User: A single histidine sits in a binding site otherwise crowded with lysines and acids. The site belongs to a bacterial DUF465 domain-containing protein, and the binder meant to cover it is a small helical protein of 76 residues.

Target sequence: MERREEELIQQHLNHDDELKAVYEEHLQLKNKLLEYRSKHYLTLEEEMEEKRIHKLKLASKDRMMVILGRYQGRSLAGAAK

Starting binder sequence: SREEKKREARRIAREILRRFRRVLPDVSEFAEAIASDNFDDIIDYIVKLLDQVSGEDGREIDRLYKEFTKVVNEIN

What does the starting design place around that histidine?

Reply: The histidine is the target's His54. In the starting model, the binder's Asp44 hydrogen-bonds to it, while Ile43 and Val47 rest against it. Around it, binder acids pair with target lysines: Asp41 with Lys61, Asp44 with Lys57, Asp51 with Lys55 and Asp62 with Lys51. The binder's Tyr45 and Lys48 lie on the target's Leu58. Nobody has measured binding here; every structure and every effect discussed is a prediction from a structure model.

User: Take leucine in place of Val72, on the binder's helix 4. Both side chains are greasy, and leucine is slightly larger. What happens?

Reply: The variant is predicted to bind worse, so the baseline stays as it is. Val72 has no steady contact with the target, and neither does Leu72. The contacts therefore don't explain the drop.

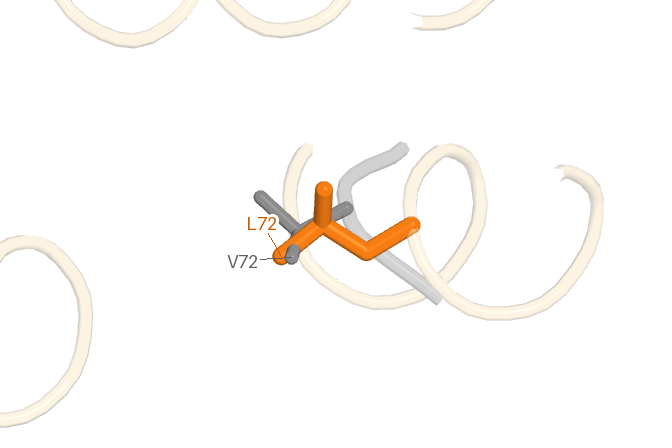
Leucine (orange) in place of the binder's Val72 (gray), with no target residue close enough to be drawn. The close-ups each come from a single predicted structure, whose polar contacts are dashed; the text follows the consensus of the predictions, so the two can differ.

User: What about methionine in place of Asp51, on helix 3? That swaps a short acid for a longer, uncharged side chain.

Reply: It is predicted to be strongly deleterious, and Asp51 is kept. The aspartate forms a salt bridge with the target's Lys55 and lies against it. With Met51, the model finds no placement of the binder it can trust, so there are no new contacts to read. A likely reason is that methionine has no charge to offer the lysine.

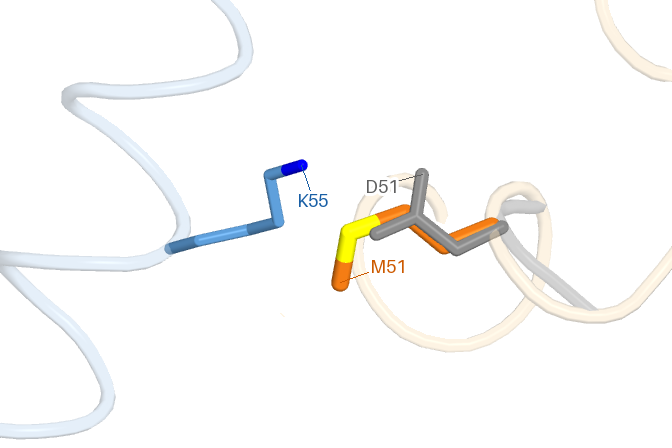
Methionine in place of the binder's Asp51, laid onto the earlier design's pose, with the target's Lys55.

User: Helix 3 also carries Tyr45. Suppose tryptophan replaces it, keeping an aromatic ring but a bulkier one.

Reply: Computed binding goes down sharply, and the tyrosine remains. Tyr45 lies against the target's Leu58, whereas the tryptophan variant yields no dependable complex. Tryptophan may simply be too big for this spot, though without a reliable pose that stays a guess.

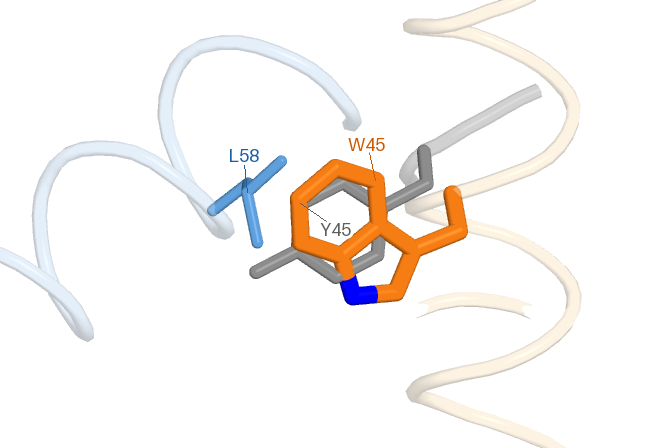
Tryptophan in place of the binder's Tyr45, near the target's Leu58.

User: Consider two mutations together: glutamine in place of Asp41, on helix 3, and tyrosine in place of Asn76, in the loop at the chain's end.

Reply: The pair scores far below the baseline, and neither mutation is carried forward. Asp41 makes a salt bridge with the target's Lys61, while Asn76 has no steady target contact. The predicted complex is no longer reliable with both changes. Losing the charge at 41 is a plausible cause, but the two mutations aren't separated, so the blame can't be assigned.

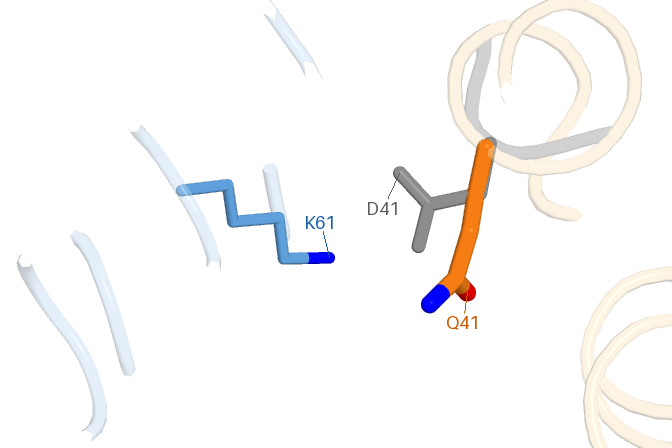
Glutamine in place of the binder's Asp41, laid onto the earlier design's pose, with the target's Lys61.

User: Back to Tyr45, now with asparagine, which is small and polar. How does that compare?

Reply: It is predicted to bind much worse than the baseline, which keeps Tyr45. Again the contact with the target's Leu58 gives way to a complex the model can't place with confidence. Asparagine lacks the broad ring that can cover a leucine. Taken with the tryptophan result, this suggests the position needs an aromatic side chain of about tyrosine's size.

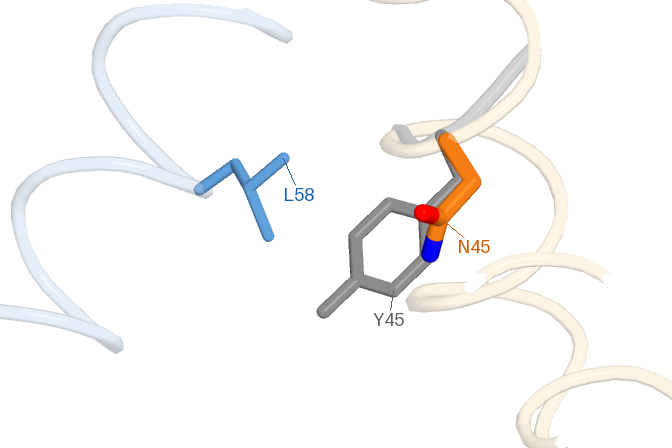
Asparagine in place of the binder's Tyr45, laid onto the earlier design's pose, with the target's Leu58.

User: And asparagine in place of Asp40, at the start of the same stretch of helix 3? The shape barely changes, but the negative charge goes.

Reply: This mutation is predicted to impair binding severely, so Asp40 stays. The aspartate has only a marginal contact with the target's Lys57, yet the asparagine variant gives no trustworthy pose. Since the two side chains are so alike in size, the missing charge is the likeliest explanation, although so weak a contact hardly accounts for so large a drop.

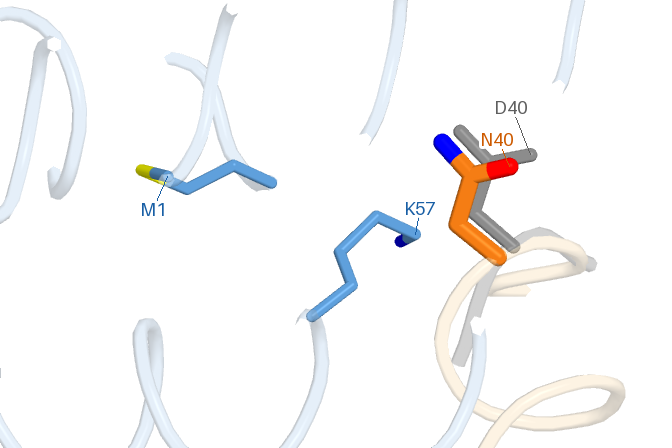
Asparagine in place of the binder's Asp40, laid onto the earlier design's pose, with the target's Met1 and Lys57.

User: What if the charge is kept and only the length changes, with glutamate in place of Asp44 on helix 3?

Reply: The variant scores far below the baseline, and the aspartate is retained. Asp44 does three jobs: it hydrogen-bonds to the target's His54, pairs with Lys57 and touches Leu58. With Glu44, no confident arrangement comes out. Charge is unchanged, so the extra length is the probable problem.

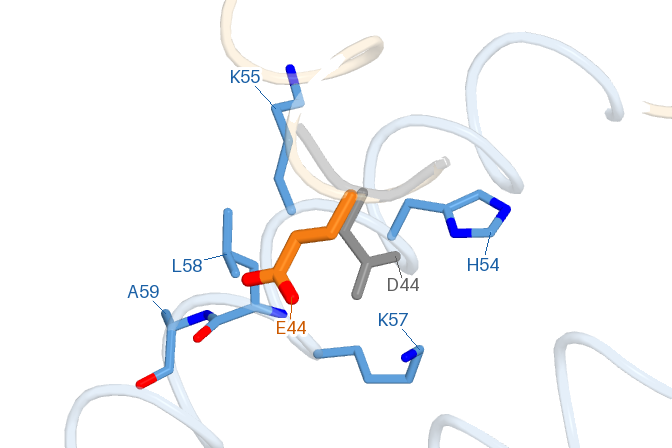
Glutamate in place of the binder's Asp44, laid onto the earlier design's pose, with the target's His54, Lys55, Lys57, Leu58 and Ala59.

User: Asp40 again, but with tyrosine, which is large, aromatic and uncharged?

Reply: Computed binding falls a long way, and the baseline is unchanged. The slight contact between Asp40 and the target's Lys57 is replaced by nothing the model can place reliably. As with asparagine, the negative charge is gone, which fits a need for an acid here.

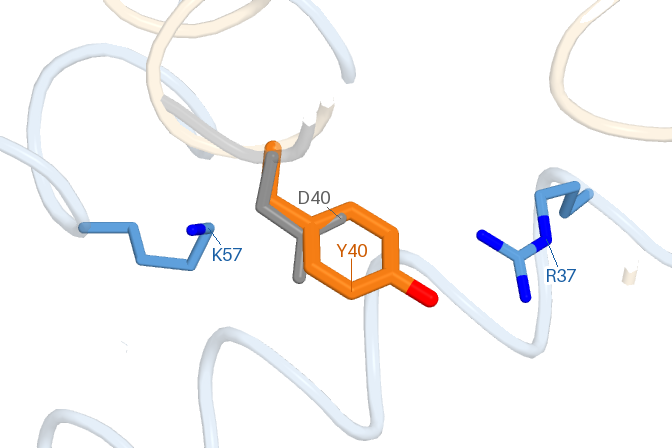
Tyrosine in place of the binder's Asp40, laid onto the earlier design's pose, with the target's Arg37 and Lys57.

User: Here is another pair on helix 3: proline in place of Lys48 and tyrosine in place of Asp51.

Reply: Together they are predicted to be highly deleterious, and both original residues stay. Lys48 lies along the target's Leu58, and Asp51 pairs with Lys55. The double variant has no believable pose. Proline tends to disrupt the middle of a helix, and tyrosine removes an acid, so either could be responsible; this test can't say which.

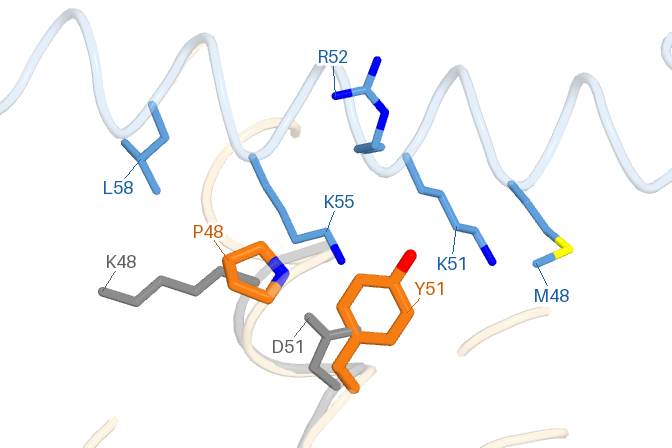
Proline in place of the binder's Lys48 and tyrosine in place of Asp51, laid onto the earlier design's pose, with the target's Met48, Lys51, Arg52, Lys55 and Leu58.

User: Now leucine in place of Ile43, on helix 3. The two have the same atoms, branched differently.

Reply: This variant is predicted to bind better, and Leu43 joins the baseline. Leu43 still rests against the target's His54, as Ile43 did. The differences appear elsewhere: the binder's Asp40 now pairs with Lys57, Tyr65 hydrogen-bonds to His54, and the side chain of Asn73 hydrogen-bonds to the backbone of Arg37. Perhaps leucine's different shape lets the binder settle slightly differently.

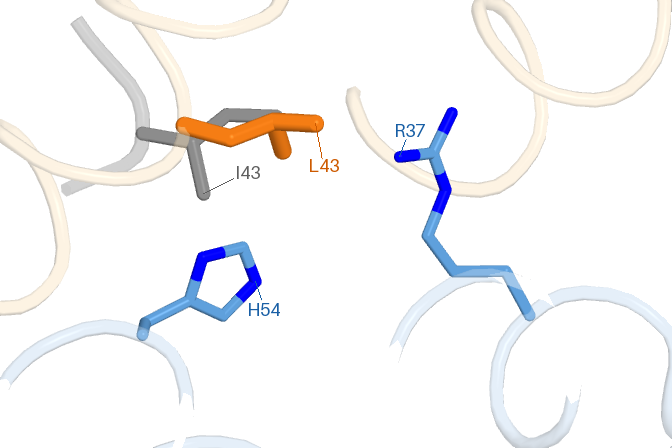
Leucine in place of the binder's Ile43, with the target's Arg37 and His54.

User: With Leu43 in place, try glutamine for Asp44 on helix 3 together with glutamate for Tyr65 on helix 4.

Reply: The double variant is predicted to bind much worse, and neither mutation is kept. Asp44 still has its contacts with the target's His54, Lys57 and Leu58, and Tyr65 touches Lys51 and hydrogen-bonds to His54. All of that loses its reliable pose. One change removes a charge and the other an aromatic ring, and their effects can't be told apart here.

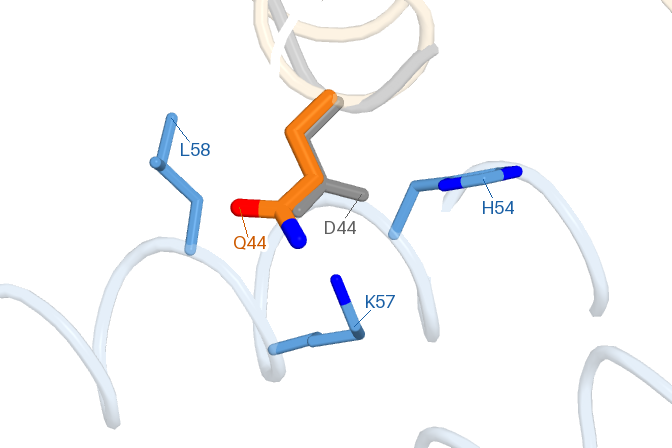
Glutamine in place of the binder's Asp44, laid onto the earlier design's pose, with the target's His54, Lys57 and Leu58.

User: Asp51 once more, this time with tryptophan?

Reply: It is predicted to impair binding badly, so Asp51 remains. The salt bridge with the target's Lys55 is replaced by no dependable contact. Methionine fared just as poorly alone, and tyrosine did so alongside the Lys48 change. All three lack the negative charge, which is the simplest common reason.

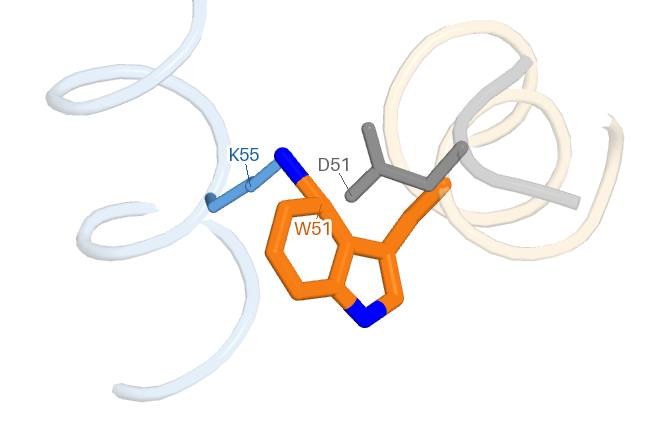
Tryptophan in place of the binder's Asp51, with the target's Lys55.

User: Moving to helix 2, what does asparagine do in place of Ser36? It is a somewhat larger polar side chain.

Reply: Computed binding goes up, and Asn36 is carried forward. Ser36 only grazes the target's Glu2, while Asn36 hydrogen-bonds to it and lies against it. Asn38 of the binder also comes to rest on Glu2. The gain comes despite some crowding of like charges, with the binder's Asp41 near the target's Glu5 and Glu29 near Asp62 within the binder. Asparagine probably suits this spot because it reaches further than serine and adds no negative charge beside a glutamate.

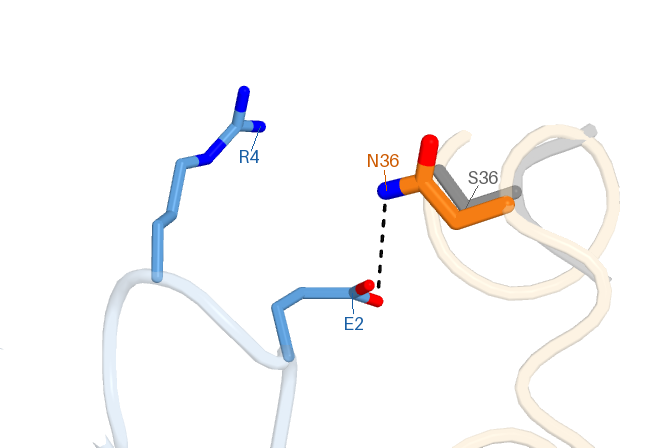
Asparagine in place of the binder's Ser36, with the target's Glu2 and Arg4.

User: On helix 4, how about tyrosine in place of Asp62?

Reply: That variant scores far below the baseline, which keeps Asp62. The aspartate's salt bridge with the target's Lys51 disappears. Tyr62 does hydrogen-bond to Glu47 and lie on Lys51, but contacts elsewhere are lost: Asn38 with Glu2, Asp51's packing on Lys55, and Tyr65 with Lys51. The new contacts apparently don't make up for the missing charge.

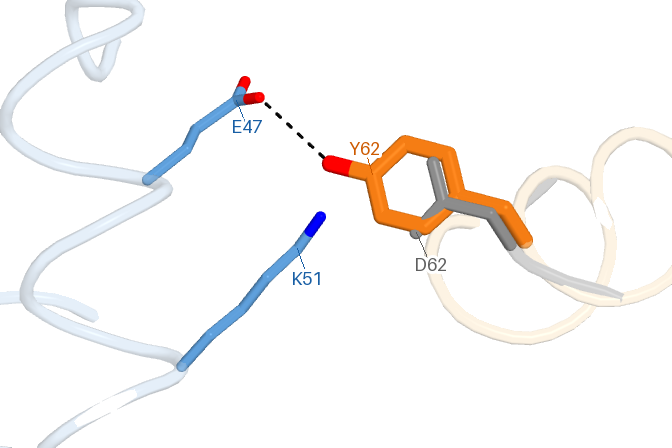
Tyrosine in place of the binder's Asp62, with the target's Glu47 and Lys51.

User: Now two mutations at once: alanine in place of Ile42, on helix 3, and proline in place of Glu56, on helix 4.

Reply: The pair is predicted to improve binding, and both mutations enter the baseline. Neither position has a steady target contact before or after. Elsewhere, the binder's Asp40 gains a salt bridge with the target's Arg37, while Asp51 no longer packs on Lys55. Those shifts don't clearly explain the gain, and nothing shows which mutation matters.

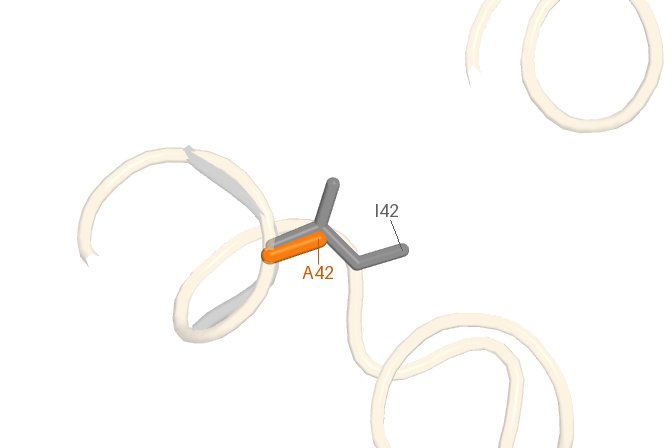
Alanine in place of the binder's Ile42, with no target residue close enough to be drawn.

User: Against that baseline, consider phenylalanine in place of Tyr65 on helix 4. Only the hydroxyl is removed.

Reply: It is predicted to be strongly deleterious, so Tyr65 stays. The tyrosine lies on the target's Lys51 and hydrogen-bonds to His54; Phe65 keeps only a faint contact with His54. The ring is still there, so the lost hydroxyl is the natural suspect.

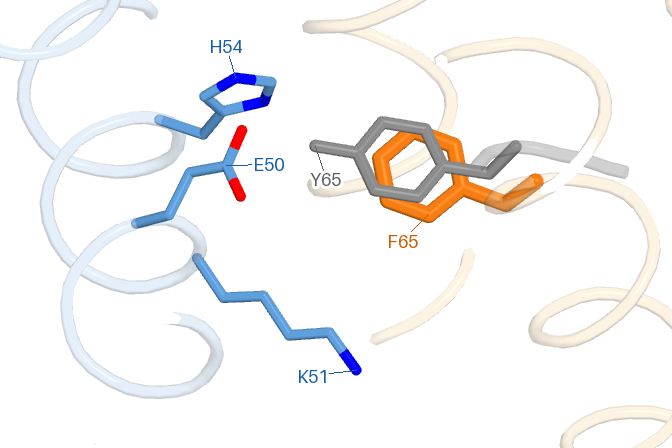
Phenylalanine in place of the binder's Tyr65, with the target's Glu50, Lys51 and His54.

User: Asp40 now has a different partner. Does tyrosine fare any differently there?

Reply: No, it is again predicted to bind much worse, and Asp40 is kept. In this baseline the aspartate pairs with the target's Arg37, and with Tyr40 no pose is reliable. An uncharged side chain can't replace that salt bridge.

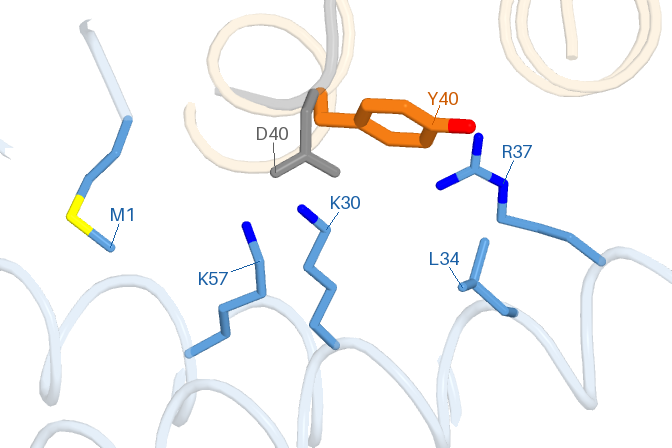
Tyrosine in place of the binder's Asp40, laid onto the earlier design's pose, with the target's Met1, Lys30, Leu34, Arg37 and Lys57.

User: And asparagine in place of Tyr65?

Reply: Computed binding drops steeply, and the tyrosine holds its place. Its contacts with the target's Lys51 and His54 give way to an uncertain complex. Asparagine is polar but much smaller and has no ring, so polarity alone seems not to be enough.

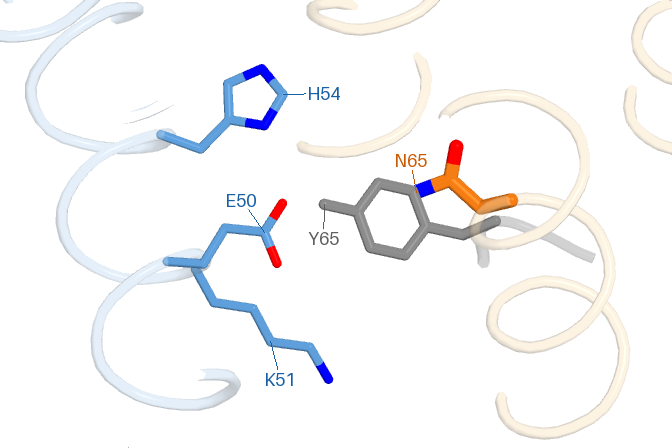
Asparagine in place of the binder's Tyr65, with the target's Glu50, Lys51 and His54.

User: Which design stands as the overall best, then?

Reply: It is the one carrying Asn36, Ala42, Leu43 and Pro56, and it is predicted to bind far better than the start.

Final binder sequence: SREEKKREARRIAREILRRFRRVLPDVSEFAEAIANDNFDDALDYIVKLLDQVSGPDGREIDRLYKEFTKVVNEIN

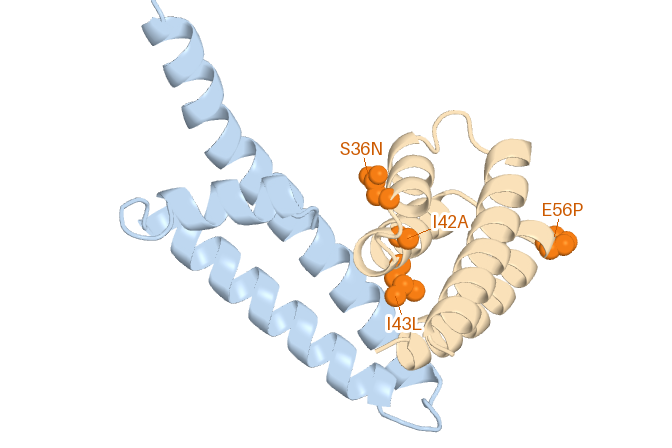
The whole final complex, with the target in pale blue, the binder in pale orange and the side chains that differ from the start as orange spheres.

User: So what does this target want from a binder?

Reply: The predictions favor a row of acids on the binder facing the target's basic residues. Aspartate is the best choice tried at 40 (facing Arg37), 44 (His54 and Lys57), 51 (Lys55) and 62 (Lys51). At 44 even glutamate is predicted to fail, so length matters as well as charge. Asp41, which pairs with Lys61, probably belongs in this group, but it was changed only alongside Asn76.

Two tyrosines matter too. Position 45 favors a tyrosine against Leu58, over both a larger ring and a small polar residue. Position 65 favors a ring with a hydroxyl, touching Lys51 and His54. Leucine is preferred to isoleucine at 43, beside His54, and asparagine to serine at 36, beside Glu2.

What to avoid is trading those aspartates for neutral side chains, however large or greasy, or trimming the tyrosines. Proline at 48 is suspect but was never tested alone. Positions without target contact still count: leucine at 72 is predicted to hurt, while alanine at 42 and proline at 56 help as a pair, for reasons the contacts don't reveal. Val47, Lys66, Thr69 and Asn73 also touch the target in the final model, but no variant tests them.